The starting design is a 66-residue minibinder that lays two helices against the small ribosomal subunit protein bS16 from Alphaproteobacteria. All structures here, and the binding outcomes drawn from their interfaces, are computed rather than measured.

The target sequence is MSLKIRLTRGGAKKRPFYAIVVTDARSPRDGRFIEKIGTYNPMLAKDHPERVVLNTERAKHWLSVGAQPTDRVELFLGRAEVIPAPSQRQNPKKAAPKAKAQERIKAEEAAAAKRAEAEAAGSAE

The starting binder sequence is GEEEYFSEDEEMEMEFEAIDIFDEVWPEAVRLLKRLGVKNIYEGLYKIWYMFYMYVRREWIRRRRQ

Structure prediction before any mutation:
Amino acid sequence: MSLKIRLTRGGAKKRPFYAIVVTDARSPRDGRFIEKIGTYNPMLAKDHPERVVLNTERAKHWLSVGAQPTDRVELFLGRAEVIPAPSQRQNPKKAAPKAKAQERIKAEEAAAAKRAEAEAAGSAE
Amino acid sequence: GEEEYFSEDEEMEMEFEAIDIFDEVWPEAVRLLKRLGVKNIYEGLYKIWYMFYMYVRREWIRRRRQ
Repeated sequence: MSLKIRLTRGGAKKRPFYAIVVTDARSPRDGRFIEKIGTYNPMLAKDHPERVVLNTERAKHWLSVGAQPTDRVELFLGRAEVIPAPSQRQNPKKAAPKAKAQERIKAEEAAAAKRAEAEAAGSAE
Repeated sequence: GEEEYFSEDEEMEMEFEAIDIFDEVWPEAVRLLKRLGVKNIYEGLYKIWYMFYMYVRREWIRRRRQ
């Protein structure tokens, strides 16, 4: 009745690795799930065949009995053509705060690259 | 530090936000790791993502404080 298809943390705490699971929305989150139907490893390349592994047959079944996917799972289902590509029903991206965060992230990238070049130059000496 | 308490849903949202940003810079991250001679690219990518996650988390804390 209140079935969800959601992501749960599946790997070690310091590793972003997720299981795609069917749960009862009323169950404890960190406890039980009904079925694991896939995995999501965002550290793999976007075109890597194992980045999102989804048992489409099982996904179709749970959708047919009314399971509700979360937003990110909905995207995976759309890419796997289990459902039509989801419309953009979320609020528009809040561009201004995101741009500031991206500026800081880019600065950290540049600092890391500069440090890497210094280390390479040192070892070549 | 109870000022750092976030629900699991909030934690995962921060993780996903960091993943979205990480995906945007993914090619540059790979080039950086290769230039550094990193043996385990996967581990290196995780550490770069974690830097973004901590950045996102700090921004969430700042906003909560506002």

On the binder's first helix, Met12, Phe16 and Ile19 gather around target Tyr18, while Phe22 and Trp26 reach the target loop running from Pro42 to Ala45. The binder's Asp9, Glu15, Asp20 and Asp23 form salt bridges with target arginines. On the second helix, Tyr42, Glu43, Tyr46 and Trp49 face the target's Lys14 to Pro16 and Met43, and binder Met51, Phe52 and Tyr55 lean on the target's C-terminal helix.

The first candidate carries Val25→Asp, at a first-helix position with no lasting target contact. With this mutation, the binder is predicted to bind much like the starting design. The aspartate also finds no steady partner, which may explain the indifference, although the binder shifts and its Trp26 and Tyr42 pick up target Leu44. The starting design remains the best design so far.

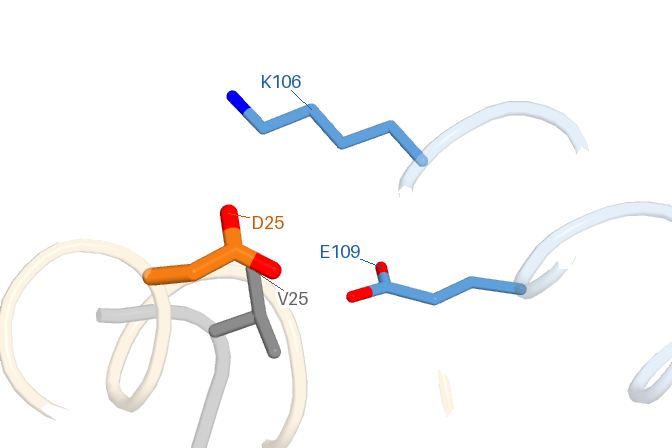
Val25→Asp is shown with the old side chain in gray, the new one in orange, and target Lys106 and Glu109 in blue. Throughout, dashed lines are the polar contacts of just the one model drawn; the description keeps to bonds found in a majority of the models.

The next candidate combines Trp26→Val and Trp49→Met, replacing one tryptophan that rests on target Ala45 and another that lies across target Pro16 and Met43. For this binder, the modelled association is on par with the best design so far, and the pair is not kept. Val26 has no stable contact and Met49 retains only target Met43. New packing elsewhere, including binder Tyr46 on target Met43, may offset the losses.

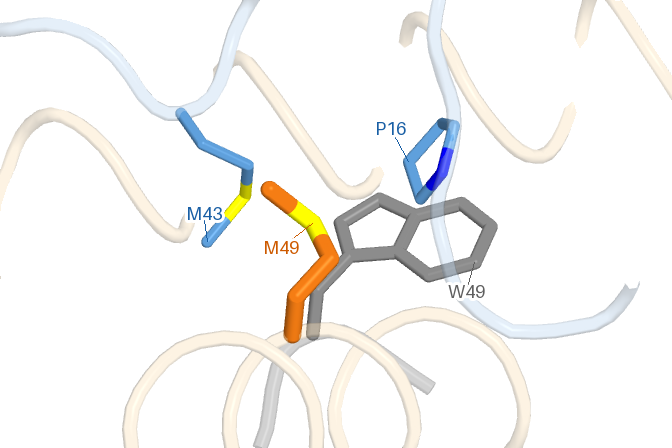
Trp49→Met is shown beside target Pro16 and Met43.

Ile19→Gln alters a first-helix residue seated against target Tyr18 and Pro42. Compared with the variant, the best design so far has the predicted advantage and is retained. The variant cannot be placed reliably on the target, so its contacts are unknown. A polar amide is plausibly a poor substitute for a branched hydrocarbon against the faces of two rings.

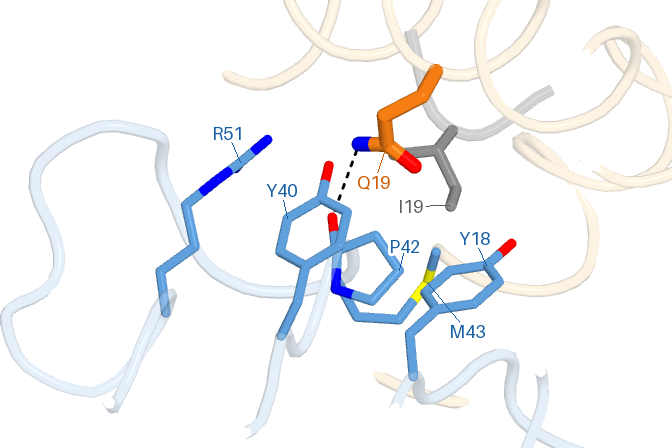
Ile19→Gln is shown among target Tyr18, Tyr40, Pro42, Met43 and Arg51.

Met12→Tyr and Ile19→Met are tried together. Binder Met12 lies on target Leu7, Thr8 and Tyr18, sharing the last with binder Ile19. On this target the pair is a probable impairment in the predictions, and it is dropped. No trustworthy bound arrangement emerges. The surface around target Tyr18 may be sensitive to shape as well as hydrophobicity, but neither mutation can be blamed separately.

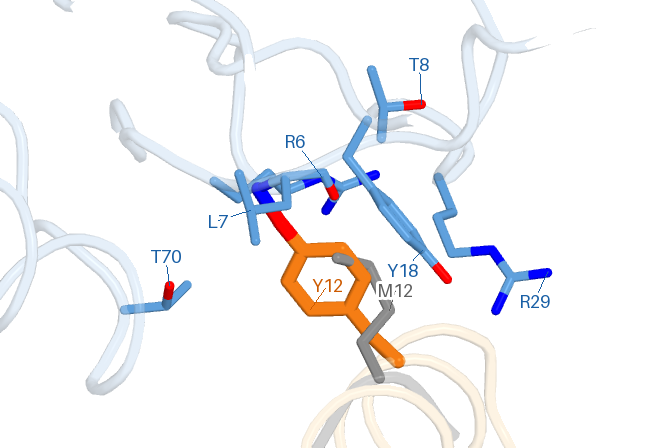
Met12→Tyr is shown with target Arg6, Leu7, Thr8, Tyr18, Arg29 and Thr70.

Phe16→Met replaces a ring that contacts target Leu7, Tyr18 and Arg72. Predicted binding under this mutation is preserved, and the best design so far stands. Methionine keeps the same partners and also reaches target Tyr40, suggesting that a sizeable nonpolar side chain suffices here without being aromatic.

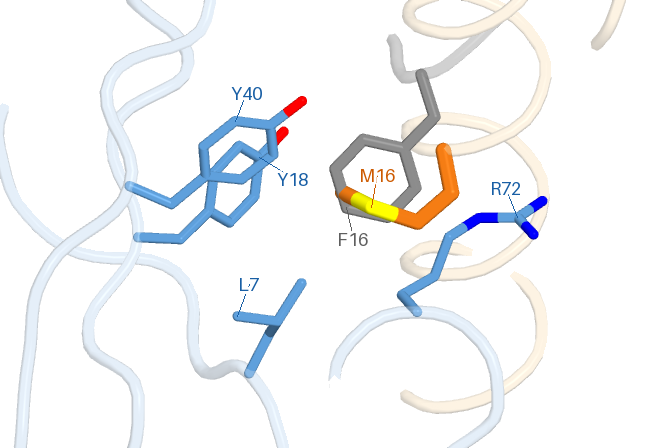
Phe16→Met is shown against target Leu7, Tyr18, Tyr40 and Arg72.

On the second helix, Tyr55→Gln changes a residue lying along target Arg104. Carrying it, the binder is expected to bind about as well as the best design so far, so tyrosine stays. Glutamine rests on the same arginine, and that contact apparently does not depend on a ring.

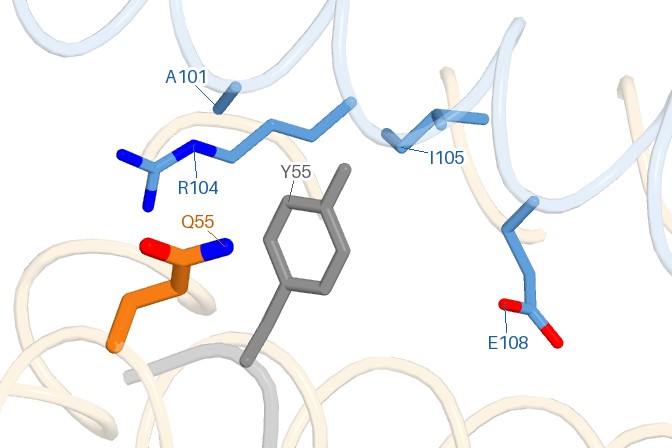
Tyr55→Gln is shown near target Ala101, Arg104, Ile105 and Glu108.

Ile21→Tyr enlarges a first-helix residue that has no consistent partner on the target. The computed association is level with that of the best design so far, and the mutation is set aside. The tyrosine only grazes target Pro97, probably burying too little surface to matter.

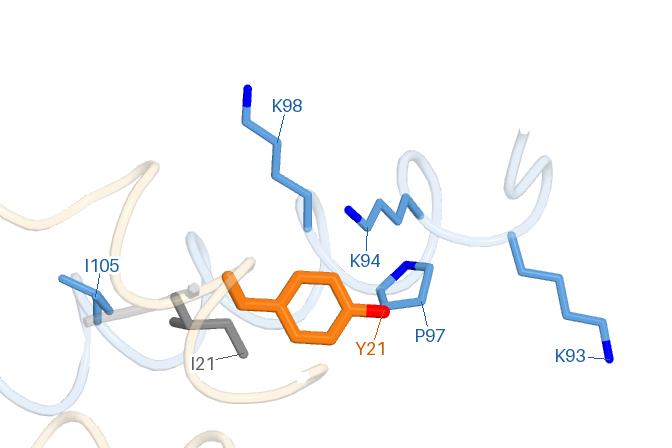
Ile21→Tyr is shown with target Lys93, Lys94, Pro97, Lys98 and Ile105.

Trp26→Tyr exchanges the indole resting on target Ala45 for a phenol. Against the best design so far, the predicted advantage goes to the variant, and Tyr26 is carried forward. The tyrosine fits against target Met43, Leu44 and Ala45 and hydrogen-bonds to the backbone of Met43 and Ala45. Loops often leave backbone groups unpaired, and a hydroxyl can both donate and accept a hydrogen bond, which likely accounts for the gain. The binder also shifts, giving up contacts with target Arg15, Arg104 and Ile105 made by its Tyr42, Tyr55 and Phe52, respectively.

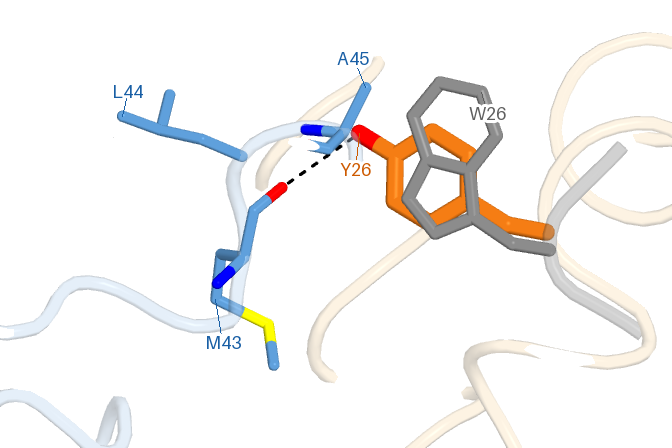
Trp26→Tyr is shown beside target Met43, Leu44 and Ala45.

In this new background, Tyr46→Met replaces a second-helix ring spread over target Lys14, Arg15 and Pro16. The modelled effect is probably neutral, and the mutation is not adopted. Methionine touches target Arg15 and Met43, and as the binder moves, its Tyr50 takes up target Lys14 and its Tyr42 hydrogen-bonds to target Asn41. Neighbouring residues thus appear able to cover for the missing ring.

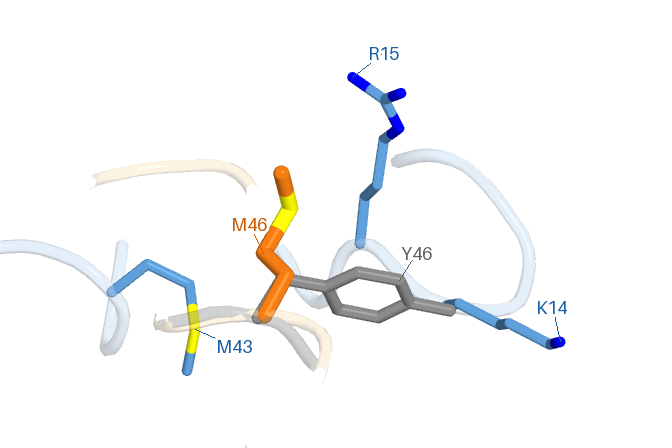
Tyr46→Met is shown with target Lys14, Arg15 and Met43, the old binder superimposed on the new pose.

Another candidate joins Glu15→Pro with Tyr46→Asp. Binder Glu15 lies against target Arg9, forms a salt bridge with it and hydrogen-bonds to target Tyr18, while binder Tyr46 covers target Lys14 to Pro16. Predicted binding under these mutations is severely impaired, and both are discarded. There is no dependable model of the complex to inspect. Proline would remove the polar contacts and could distort the first helix, and aspartate offers little packing surface, but their shares in the loss cannot be separated.

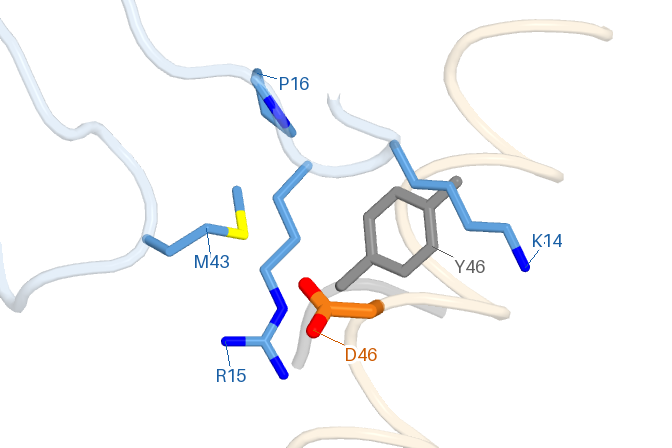
Tyr46→Asp is shown with target Lys14, Arg15, Pro16 and Met43, the variant superimposed on the earlier design's pose.

Phe22→Ala trims a side chain that contacts target Met43 to a methyl group. Carrying it, the binder is predicted to bind less well than the best design so far, which is retained. Alanine makes no lasting contact, the binder shifts, and its Tyr26 loses the backbone hydrogen bonds and its contact with target Leu44. Bulk at position 22 may therefore help seat the tyrosine one helical turn away.

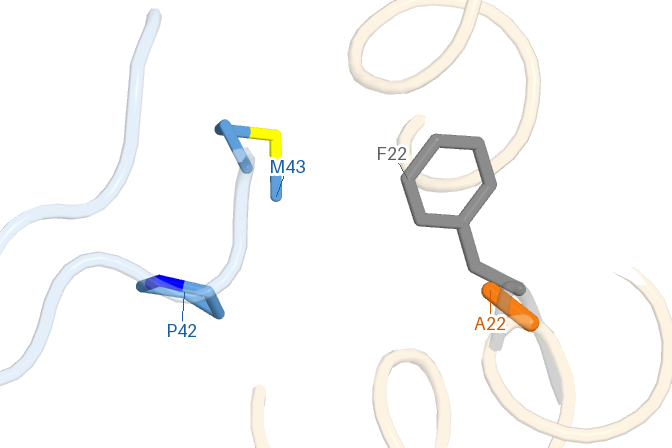
Phe22→Ala is shown next to target Pro42 and Met43.

Leu45→Tyr changes a second-helix residue that only brushes target Met43. For this binder, the computed association is disfavored relative to the best design so far, and leucine is kept. The tyrosine makes only glancing contact with target Met43 and Ala45, and in the shifted complex binder Tyr26 again loses its hydrogen bonds and its hold on target Leu44. The larger ring seems to disturb the fit at this loop by more than new packing from binder Tyr46 and Phe52 repays.

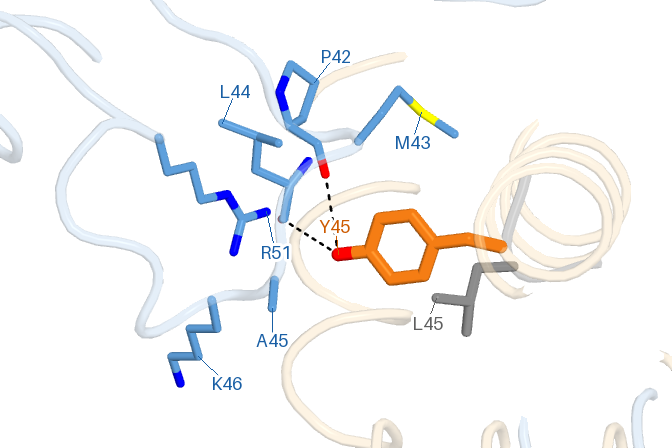
Leu45→Tyr is shown with target Pro42 to Lys46 and Arg51, the old binder overlaid on the new pose.

Glu8→Lys reverses the charge of a first-helix residue in marginal contact with target Arg29. Set against the best design so far, the variant has the predicted advantage, and Lys8 joins Tyr26 in the design carried forward. The binder settles differently, but the lysine has no steady partner on the target, and the contacts do not explain the gain.

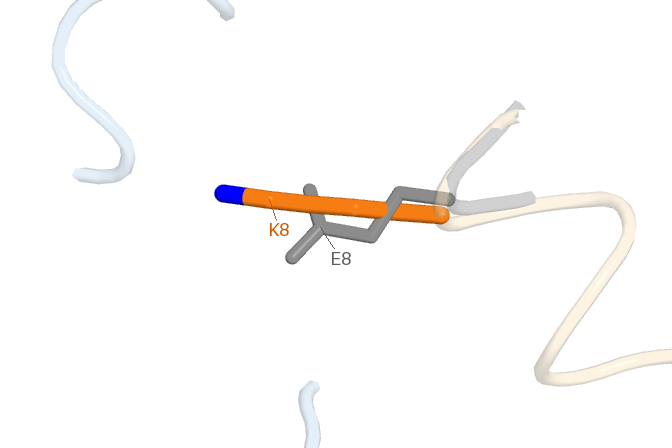
Glu8→Lys is shown with the old binder overlaid on the new pose and no target residue near enough to draw.

As the binder now sits, its Leu32 lies against Glu108 and Glu109 of the target's C-terminal helix, and the next candidate carries Leu32→Asn. The predictions make this a probable impairment, and it is not kept. Asparagine scarcely reaches target Glu109. The binder moves and gains salt bridges from its Lys8 to target Asp30 and from its Glu24 to target Lys98, yet these apparently fail to replace the leucine's packing, presumably on the nonpolar stems of the glutamates.

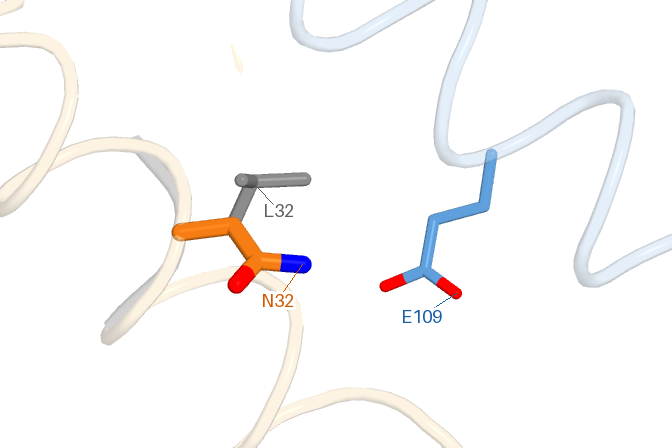
Leu32→Asn is shown with target Glu109, the old binder superimposed on the new pose.

Arg35→Glu replaces a first-helix residue that forms a salt bridge with target Glu109 and stretches over target Ala112 and Ala113. Modelled binding under this mutation is impaired, so arginine stays. In the shifted complex the glutamate holds no stable contact, although binder Ile21 and Leu36 gain some. The likely cause is that a shorter, negative side chain gives up the packing and is repelled by this acidic stretch of the target.

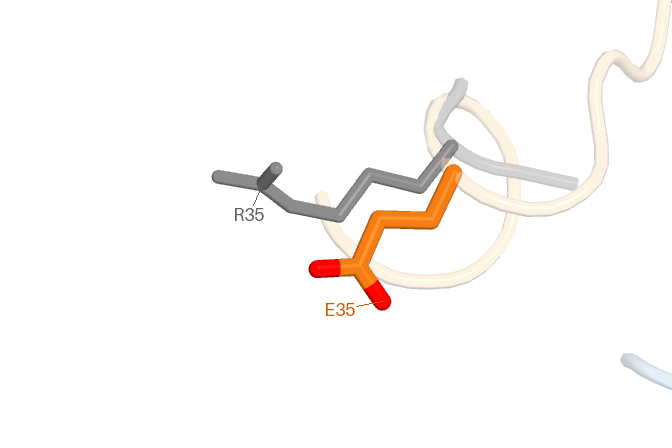
Arg35→Glu is shown with the old binder laid over the new pose and no target residue within drawing range.

Phe22→Leu and Tyr55→Met come together. In the best design so far, the two rings only skim target Met43 and Pro97, respectively. Carrying both mutations, the binder is predicted to bind better, and it becomes the best design so far. After a shift, binder Leu22 sits against target Met43 and binder Met55 against target Lys100 and Ala101, while binder Trp49 and Tyr50 take over from Tyr46 on target Lys14. The aliphatic side chains may fit these surfaces more closely than the rings do, but neither mutation is tested alone, so the credit belongs to the pair.

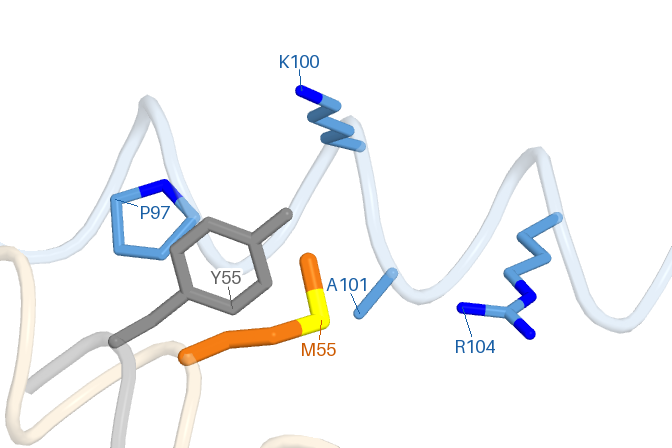
Tyr55→Met is shown among target Pro97, Lys100, Ala101 and Arg104.

Tyr26→Ile is then combined with Tyr46→Lys. Binder Tyr26 holds target Met43 to Ala45 through packing and backbone hydrogen bonds, and binder Tyr46 now contacts target Arg15, Pro16 and Met43. For this candidate, the predicted association is strongly disfavored relative to the best design so far, and the pair is rejected. Isoleucine, which has no hydroxyl, makes no steady contact, while lysine touches target Met43 but brings its positive charge close to target Arg15. Both effects plausibly contribute, in unknown proportion.

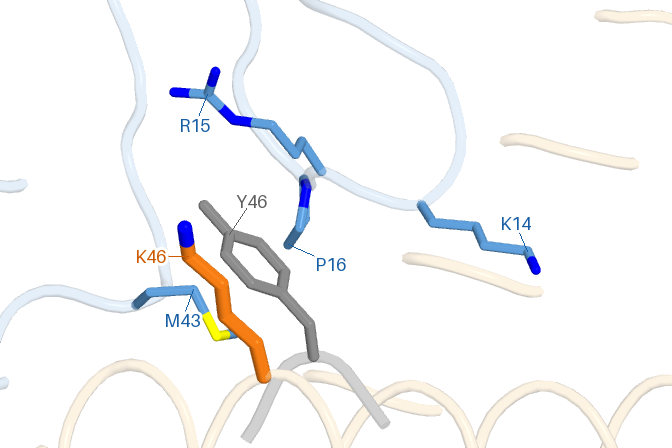
Tyr46→Lys is shown beside target Lys14, Arg15, Pro16 and Met43.

The best design overall carries Glu8→Lys, Phe22→Leu, Trp26→Tyr and Tyr55→Met. It is predicted to bind far better than the starting design, and its interface is modelled with confidence.

Its sequence is GEEEYFSKDEEMEMEFEAIDILDEVYPEAVRLLKRLGVKNIYEGLYKIWYMFYMMVRREWIRRRRQ

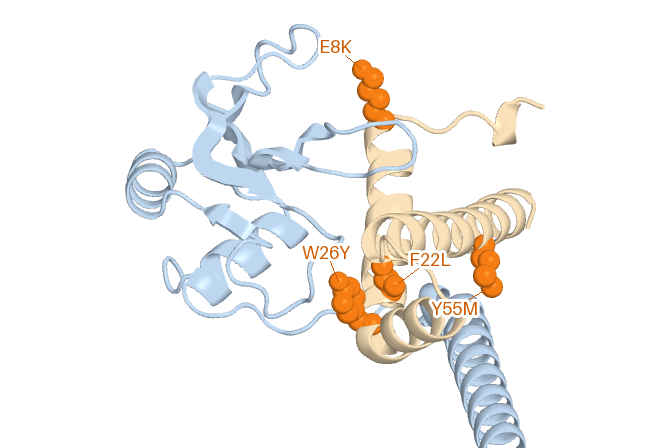
The whole final complex is shown with the target in pale blue, the binder in pale orange, and the side chains that differ from the start as orange spheres.

Taken together, the predictions favor a binder that presents nonpolar side chains at positions 12, 16 and 19 to the surface around target Tyr18, bordered by acidic residues at 9, 15, 20 and 23 that pair with target Arg6, Arg9, Arg72 and Arg51. Position 16 accepts phenylalanine or methionine, whereas isoleucine fares best of the residues tried at 19. At the target's Met43 loop they favor tyrosine at binder position 26, bonded to the backbone and supported by a nonpolar residue larger than alanine at 22, with tyrosine or methionine at 46. Along the target's C-terminal helix they favor binder Leu32 and Arg35, and also Met55 when paired with Leu22. Lysine is preferred to glutamate at binder position 8, for no evident structural reason.

The predictions argue against polar amides at binder positions 19 and 32, alanine at 22, tyrosine at 45 and a negative charge at 35. The largest predicted losses come from paired mutations that put a charge at 46 alongside either proline at 15 or removal of the tyrosine at 26, so these combinations are the ones most worth avoiding.